A tyrosine at the end of a short, mostly hydrophobic strand is the landmark of this site on the ribonuclease P protein component from Actinomycetes. A long loop leads into that strand, and the target's C-terminal stretch lies nearby.

The target sequence is: MLPSPQRISRGSEFTRTLRSGVRVNGSAVICYVADPCASTSPIGAEPVITYGGPRFGLIVSKSVGDAVCRHRVARRLRAAAAAVSDDCESQWSVVIRALPSAASTPTSELERQLRRAVGRARSRWSPTGMV

The starting design, a 74-residue minibinder, is: SMRYFIDKELFDKKAGRPFHLRWRLPSRPTKKEFERLSRIYLKQGIKALRRKGFKVEPKNLELKSTKLLKEPAN

Computed backbone of the complex, before any changes:
Amino acid sequence: MLPSPQRISRGSEFTRTLRSGVRVNGSAVICYVADPCASTSPIGAEPVITYGGPRFGLIVSKSVGDAVCRHRVARRLRAAAAAVSDDCESQWSVVIRALPSAASTPTSELERQLRRAVGRARSRWSPTGMV
Amino acid sequence: SMRYFIDKELFDKKAGRPFHLRWRLPSRPTKKEFERLSRIYLKQGIKALRRKGFKVEPKNLELKSTKLLKEPAN
């Protein structure tokens, strides 16, 4: 179970992740991974602050199934997200959209697809070594 | 067309959770500029956390890393 600080609770963060995140398509999920490397502050101004480690949001629409099915898919996705959380940078926002096939996809495969998405996102967000 | 940032990870030892504070730079800094800004931003960052209402005590904050990050402009 993801703790409260690791859930996306604001719609603007959700929207920003969908708009500007790296999109990785899998057979059971589509993942959007954003690094909120906000560019709104000038030099010497206030920083962008994130807290609590990586944050996850889920989209499980009615196309996945009935309410019981959707709750089960959501629980399994939260478990898979928790399992890959250590592979994420702590500032990342991750939105996971379930596809209809997620309902029949084992949790271990959901985890594998999330791990692949995290790996793809890491190659996009390469830090430079300074000095 | 690259954007550059300094990212500081501060760990709150009491809460057991990290903060990331990220400042945008106008261009890629030199080594000297990076070192100077890193010192200034640490002090400013702690003040910014408190100004934003986070209940943190500086003695409980541990600097875990300072990184130069880059991303494409679009």
């Amino acid at each position: 179970m993801l703790p409260s600080p690791q859930r996306i609770s604001r719609g603007s963060e959700f929207t920003r992740t969908l708009r500007s995140g790296v999109r990785v398509n899998g057979s059971a999920v589509i993942c959007y991974v954003a690094d909120p490397c906000a560019s709104t502050s000038p030099i010497g101004a206030e920083p962008v602050i994130t807290y609590g480690g990586p944050r996850f949001g889920l989209i499980v629409s009615k196309s996945v199934g009935d309410a019981v099915c959707r709750h089960r898919v959501a629980r399994r996705l939260r478990a898979a997200a928790a399992a890959v959380s250590d592979d994420c940078e702590s500032q990342w926002s991750v939105v996971i959209r379930a596809l209809p096939s997620a309902a029949s996809t084992p949790t271990s495969e959901l985890e594998r697809q999330l791990r692949r998405a995290v790996g793809r996102a890491r190659s996009r967000w390469s830090p430079t070594g300074m000095v | 067309s690259m954007r550059y940032f300094i990212d500081k990870e501060l760990f709150d030892k009491k809460a057991g959770r990290p903060f990331h504070l990220r400042w945008r730079l106008p261009s890629r800094p030199t080594k000297k500029e990076f070192e100077r800004l890193s010192r200034i931003y640490l002090k400013q960052g702690i003040k910014a956390l408190r100004r934003k209402g986070f209940k943190v005590e500086p003695k409980n904050l541990e600097l875990k890393s300072t990184k130069l990050l880059k991303e494409p402009a679009n």

All structures and binding outcomes here are computed, not measured.

In the starting model, the binder's second strand runs along the target, with P18, H20 and R22 making backbone hydrogen bonds to target G52, T50 and V48. Binder F19 and F54 rest against the tyrosine, Y51. Each variant is compared with the parent, meaning the best design so far.

The binder bearing K to A at position 70 is predicted to stick to the target about as well as the parent. This third-strand lysine lies against target T128, which alanine only grazes, so the long side chain seems dispensable.

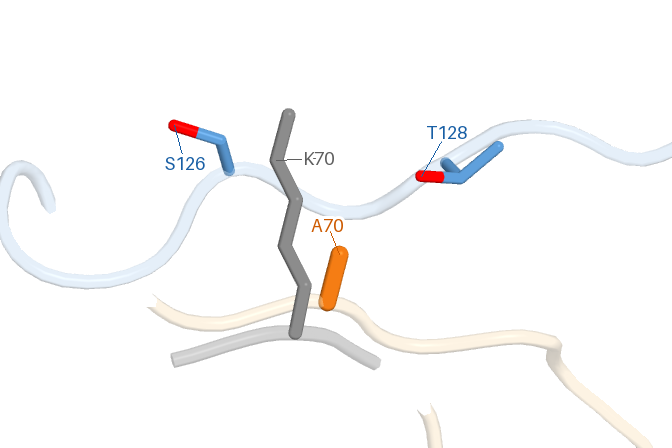
K to A at position 70 near target S126 and T128, with the old side chain gray, the new one orange and target residues blue. Here and below, any dashes link polar atoms that lie close in one sampled model; the description keeps to bonds found in a majority of the models.

L to V at position 69 likely leaves complex formation unaffected. Also in the third strand, the leucine leans on target P127, while the shorter valine gives that up and just brushes T128.

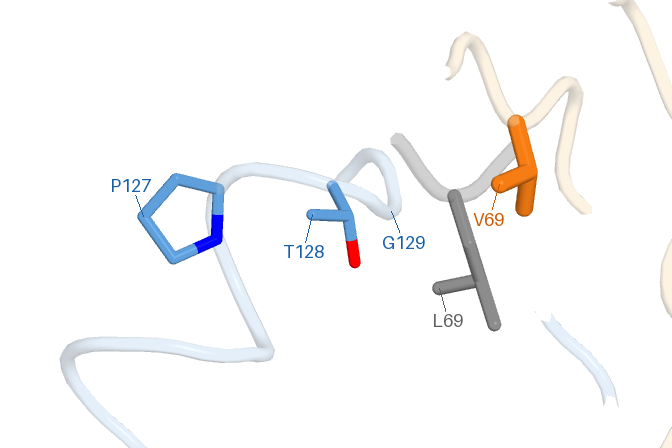
L to V at position 69, with target P127, T128 and G129.

Introduced into the binder's helix, A to L at position 48 conserves predicted affinity. Alanine touches target P47, whereas leucine reaches E46 and I49. The salt bridge from binder R51 to target E46 disappears, so gains and losses may cancel.

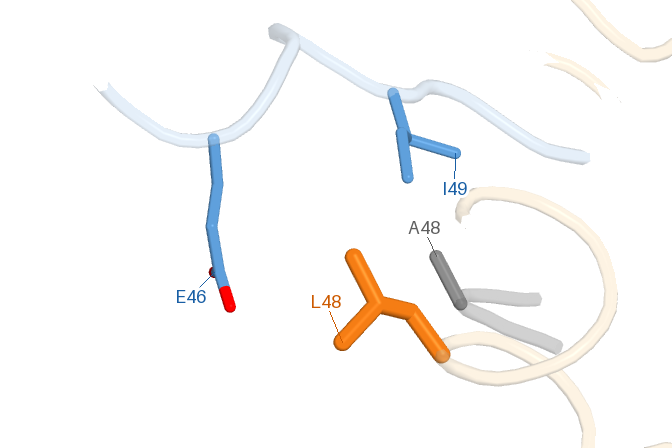
A to L at position 48 beside target E46 and I49, with the old binder laid onto the new pose.

With L to V at position 25, the design is expected to bind no differently. Either side chain at this loop position only skims target I43.

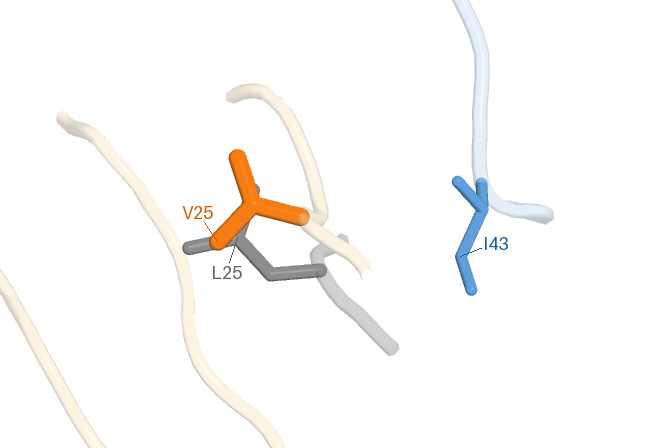
L to V at position 25, next to target I43.

The variant carrying Y to F at position 41 holds on as well as the parent in the model. Removing the hydroxyl from this helix residue costs only a faint contact with target G44.

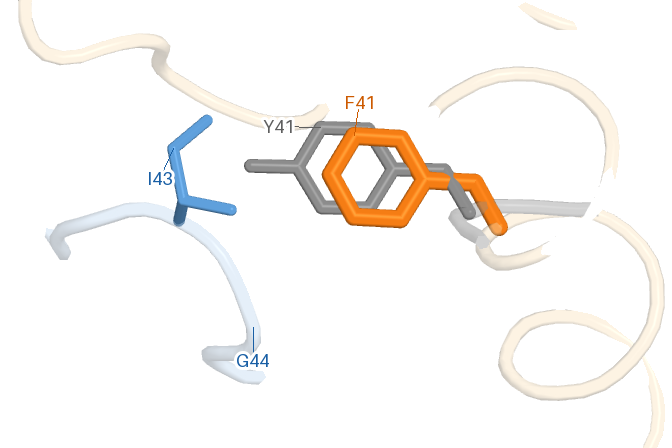
Y to F at position 41, with target I43 and G44.

L to N at position 69 probably makes little difference to complex formation. Polar asparagine sits against target P127 as leucine does, suggesting that this spot does not require a hydrophobic residue.

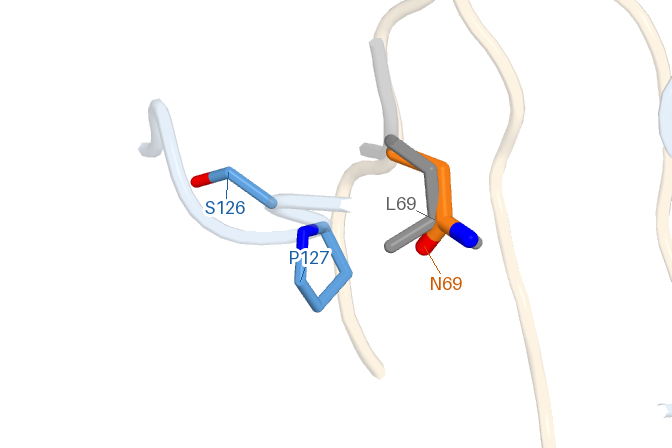
L to N at position 69, beside target S126 and P127.

H to F at position 20 leaves computed affinity about level. Phenylalanine loses histidine's hydrogen bond to target S90, but touches C37 and Q91 and keeps the backbone bond to T50. Backbone pairing may matter more than side-chain identity at this point in the second strand.

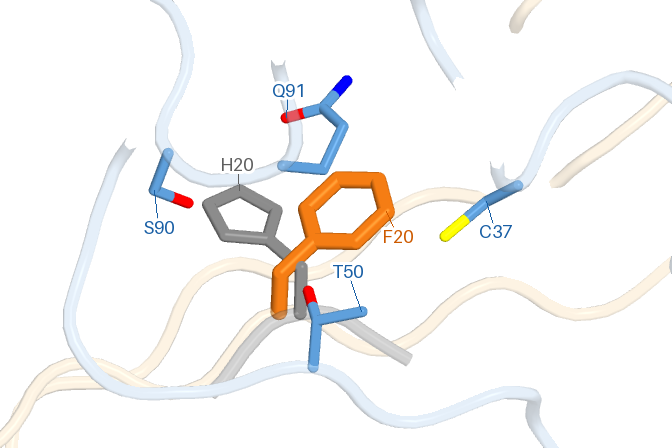
H to F at position 20, among target C37, T50, S90 and Q91.

R to P at position 24 makes the design a worse predicted binder. The arginine, at the end of the second strand, has only glancing contact with target S41, P42 and I43, and the variant cannot be placed reliably. Proline lacks an amide hydrogen and restricts the backbone, so it may distort the strand.

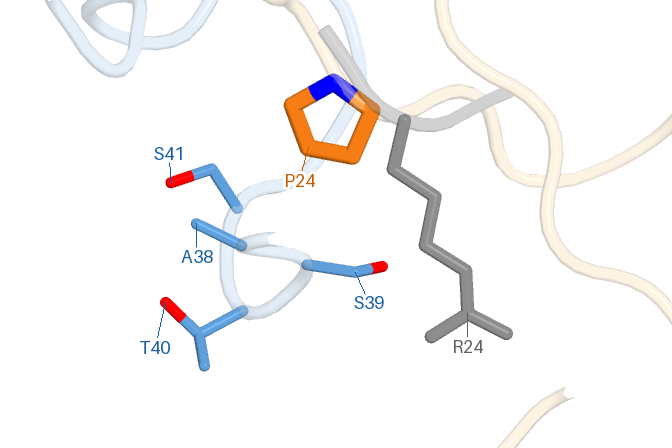
R to P at position 24, with target A38, S39, T40 and S41.

A binder with L to D at position 69 is expected to stick less well than the parent. No dependable structure shows what becomes of the contact with target P127. Since the similarly sized asparagine is tolerated, the negative charge is the likely problem.

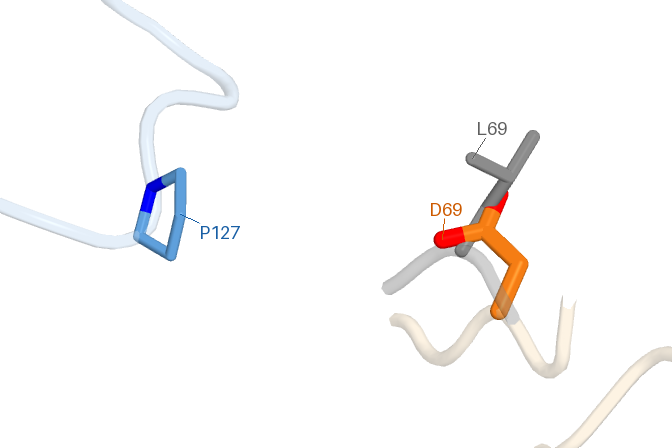
L to D at position 69, near target P127.

L to I at position 21 likely neither helps nor hinders complex formation. From the second strand, both isomers cover target P47 and I49, a hydrophobic patch that appears to accept either shape.

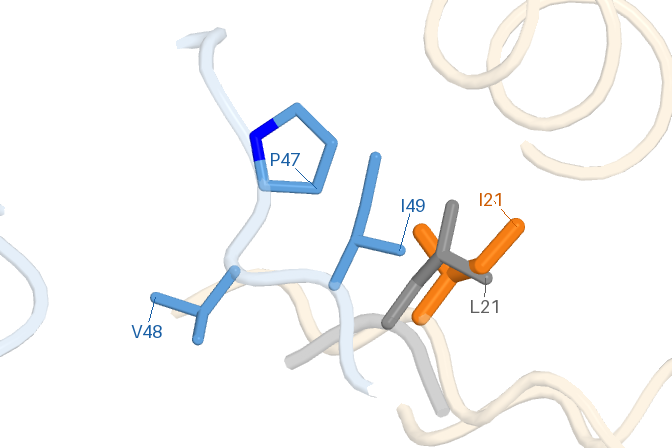
L to I at position 21, with target P47, V48 and I49.

R to N at position 24 preserves modelled affinity. Where arginine hardly meets the target's loop, asparagine hydrogen-bonds to the backbone of A38 and S39, though with no evident payoff. This supports the idea that proline's penalty comes from proline itself rather than from losing arginine.

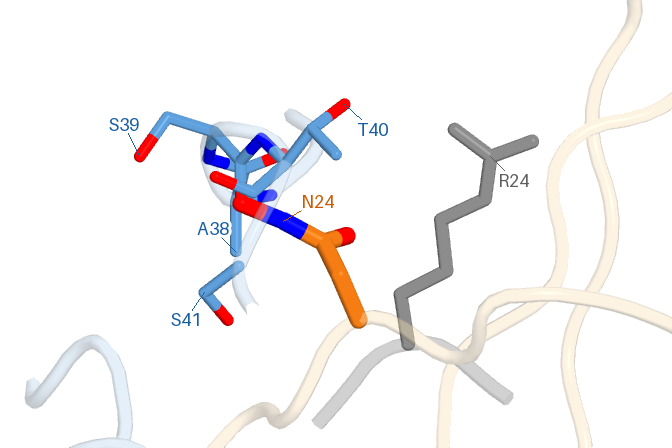
R to N at position 24, alongside target A38, S39, T40 and S41.

P to Y at position 26 weakens predicted binding. The loop proline nestles against target I43, and the variant's placement is uncertain. Tyrosine may be too bulky, or the loop may need proline's rigidity. The starting design is still the parent.

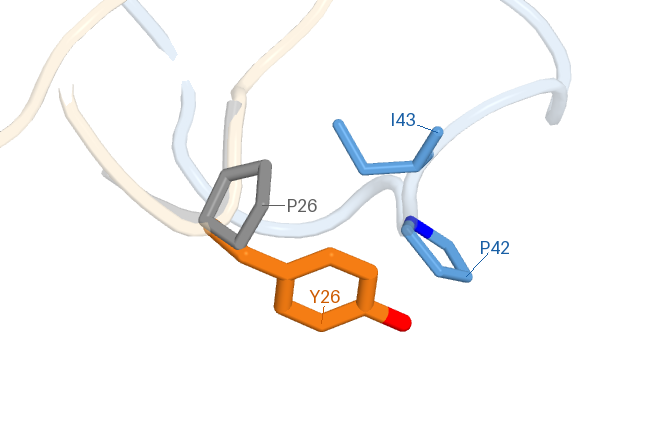
P to Y at position 26 near target P42 and I43, with the variant laid onto the parent's pose.

The binder bearing E to D at position 9 and E to R at position 71 is predicted to stick better than the parent. In the first strand, position 9 goes from no stable contact to a light touch on target S90. In the third, a glutamate that only grazes target C37 gives way to an arginine that forms a salt bridge with D35 and hydrogen-bonds to the backbone of W125 and S126.

Offering a positive charge to an acidic target residue is a plausible explanation, but neither substitution is tested alone, and binder D12 and R17 also gain hydrogen bonds to target Y51. Both substitutions carry forward in the new parent.

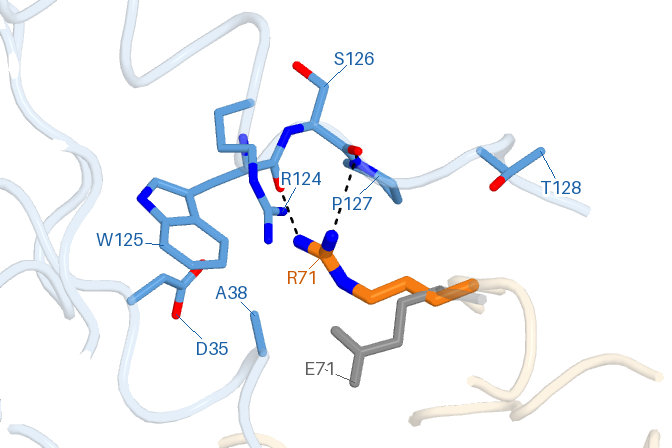
E to R at position 71 with target residues including D35, W125 and S126, the old binder laid onto the new pose.

Together, H to Q at position 20 and L to W at position 68 likely leave complex formation unchanged. Glutamine keeps the backbone bond to target T50 and adds a hydrogen bond to Q91. The pose shifts, and position 68 in the third strand trades backbone pairing with target V131 for T128 and G129, while the hydrogen bonds to target Y51 are lost. It looks like an even exchange, and neither substitution is kept.

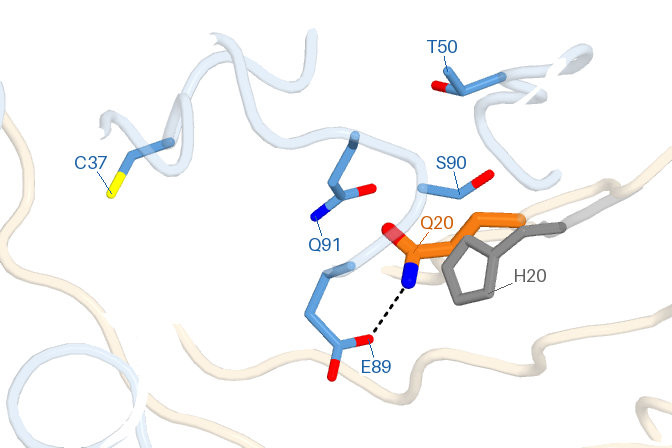
H to Q at position 20, with target C37, T50, E89, S90 and Q91.

Introducing F to S at position 19 and R to E at position 22 severely compromises predicted affinity. In the parent's second strand, F19 covers target I49 and Y51, and R22 forms a salt bridge with target D35. The variant yields no trustworthy arrangement, but serine would remove the hydrophobic cover and glutamate would set one negative charge against another. Either or both could be responsible.

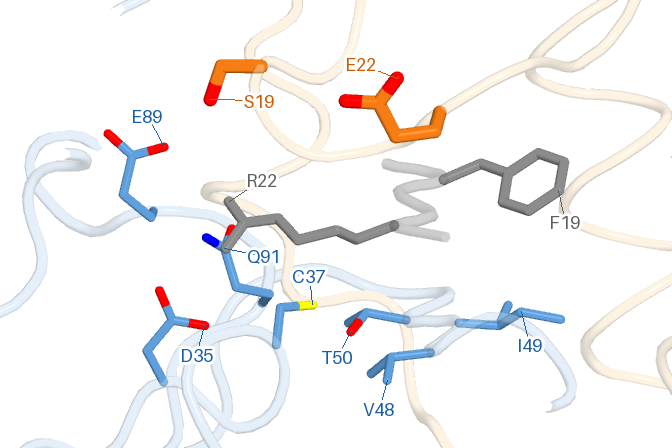
F to S at position 19 and R to E at position 22 near target residues including D35 and I49, with the variant laid onto the parent's pose.

On the current parent, K to A at position 70 makes the design bind better in the model. Here lysine pairs through its backbone with target T128 and G129, while alanine keeps only a bond to T128. Elsewhere, binder W23 and R24 gain hydrogen bonds to the backbone of target A45 and G44, respectively. The local contacts do not explain the gain, though the smaller residue may let the binder settle against that loop. Neutral in the starting design, this substitution now joins the parent.

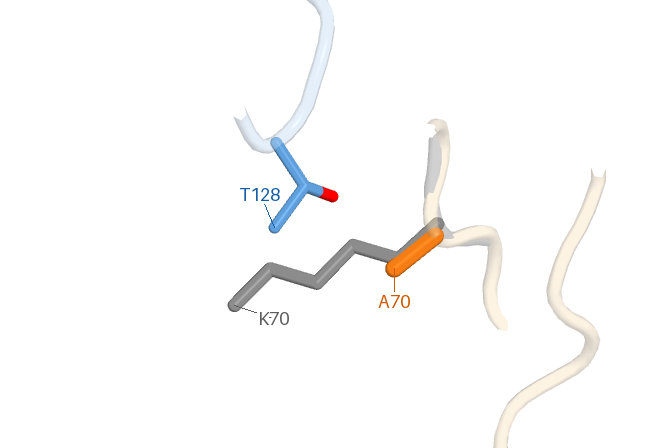
K to A at position 70 beside target T128, with the old binder laid onto the new pose.

Adding L to V at position 69 gives a binder predicted to hold the target more tightly than its parent. This time valine retains leucine's contact with target P127, and binder R3 and R24 gain hydrogen bonds to target S39. Valine favors strand conformations, but given its earlier neutral result, any benefit probably depends on the substitutions made since. It is kept.

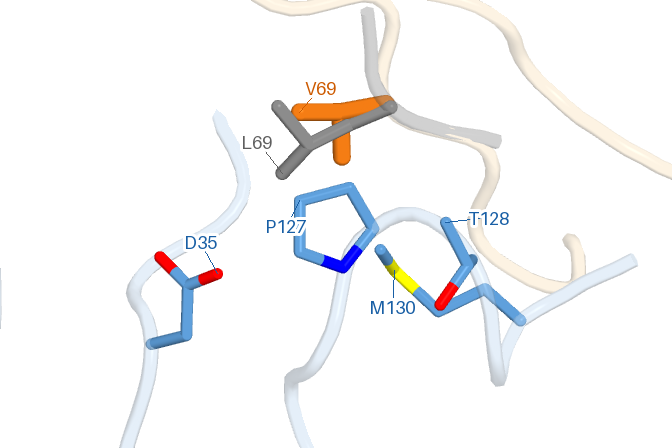
L to V at position 69, with target D35, P127, T128 and M130.

That variant is the best overall, combining E to D at position 9, L to V at position 69, K to A at position 70 and E to R at position 71. Its interface is modelled with confidence, and its predicted binding is far better than that of the starting design.

Its sequence is: SMRYFIDKDLFDKKAGRPFHLRWRLPSRPTKKEFERLSRIYLKQGIKALRRKGFKVEPKNLELKSTKLVARPAN

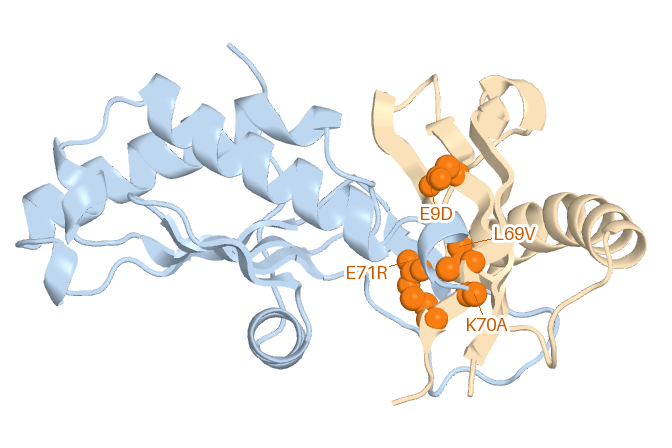
The final complex, with the target pale blue, the binder pale orange and side chains that differ from the start as orange spheres.

The predictions favor a binder that pairs a strand with target V48, T50 and G52 and covers target P47, I49 and Y51 with hydrophobic side chains, here F19, L21, W23, L49 and F54. They also favor positive charges facing the target's acidic residues, with binder R22 and R71 at D35 and binder R51 at E46. Near target P127 and T128, compact, uncharged residues at binder positions 69 and 70 do best once D9 and R71 are present, so a neutral substitution can be worth revisiting when its surroundings change.

Binder positions 20, 21, 25, 41 and 48 tolerate the alternatives tried. The models argue against proline at 24, tyrosine in place of proline at 26, aspartate at 69, and removing the aromatic ring at 19 while reversing the charge at 22.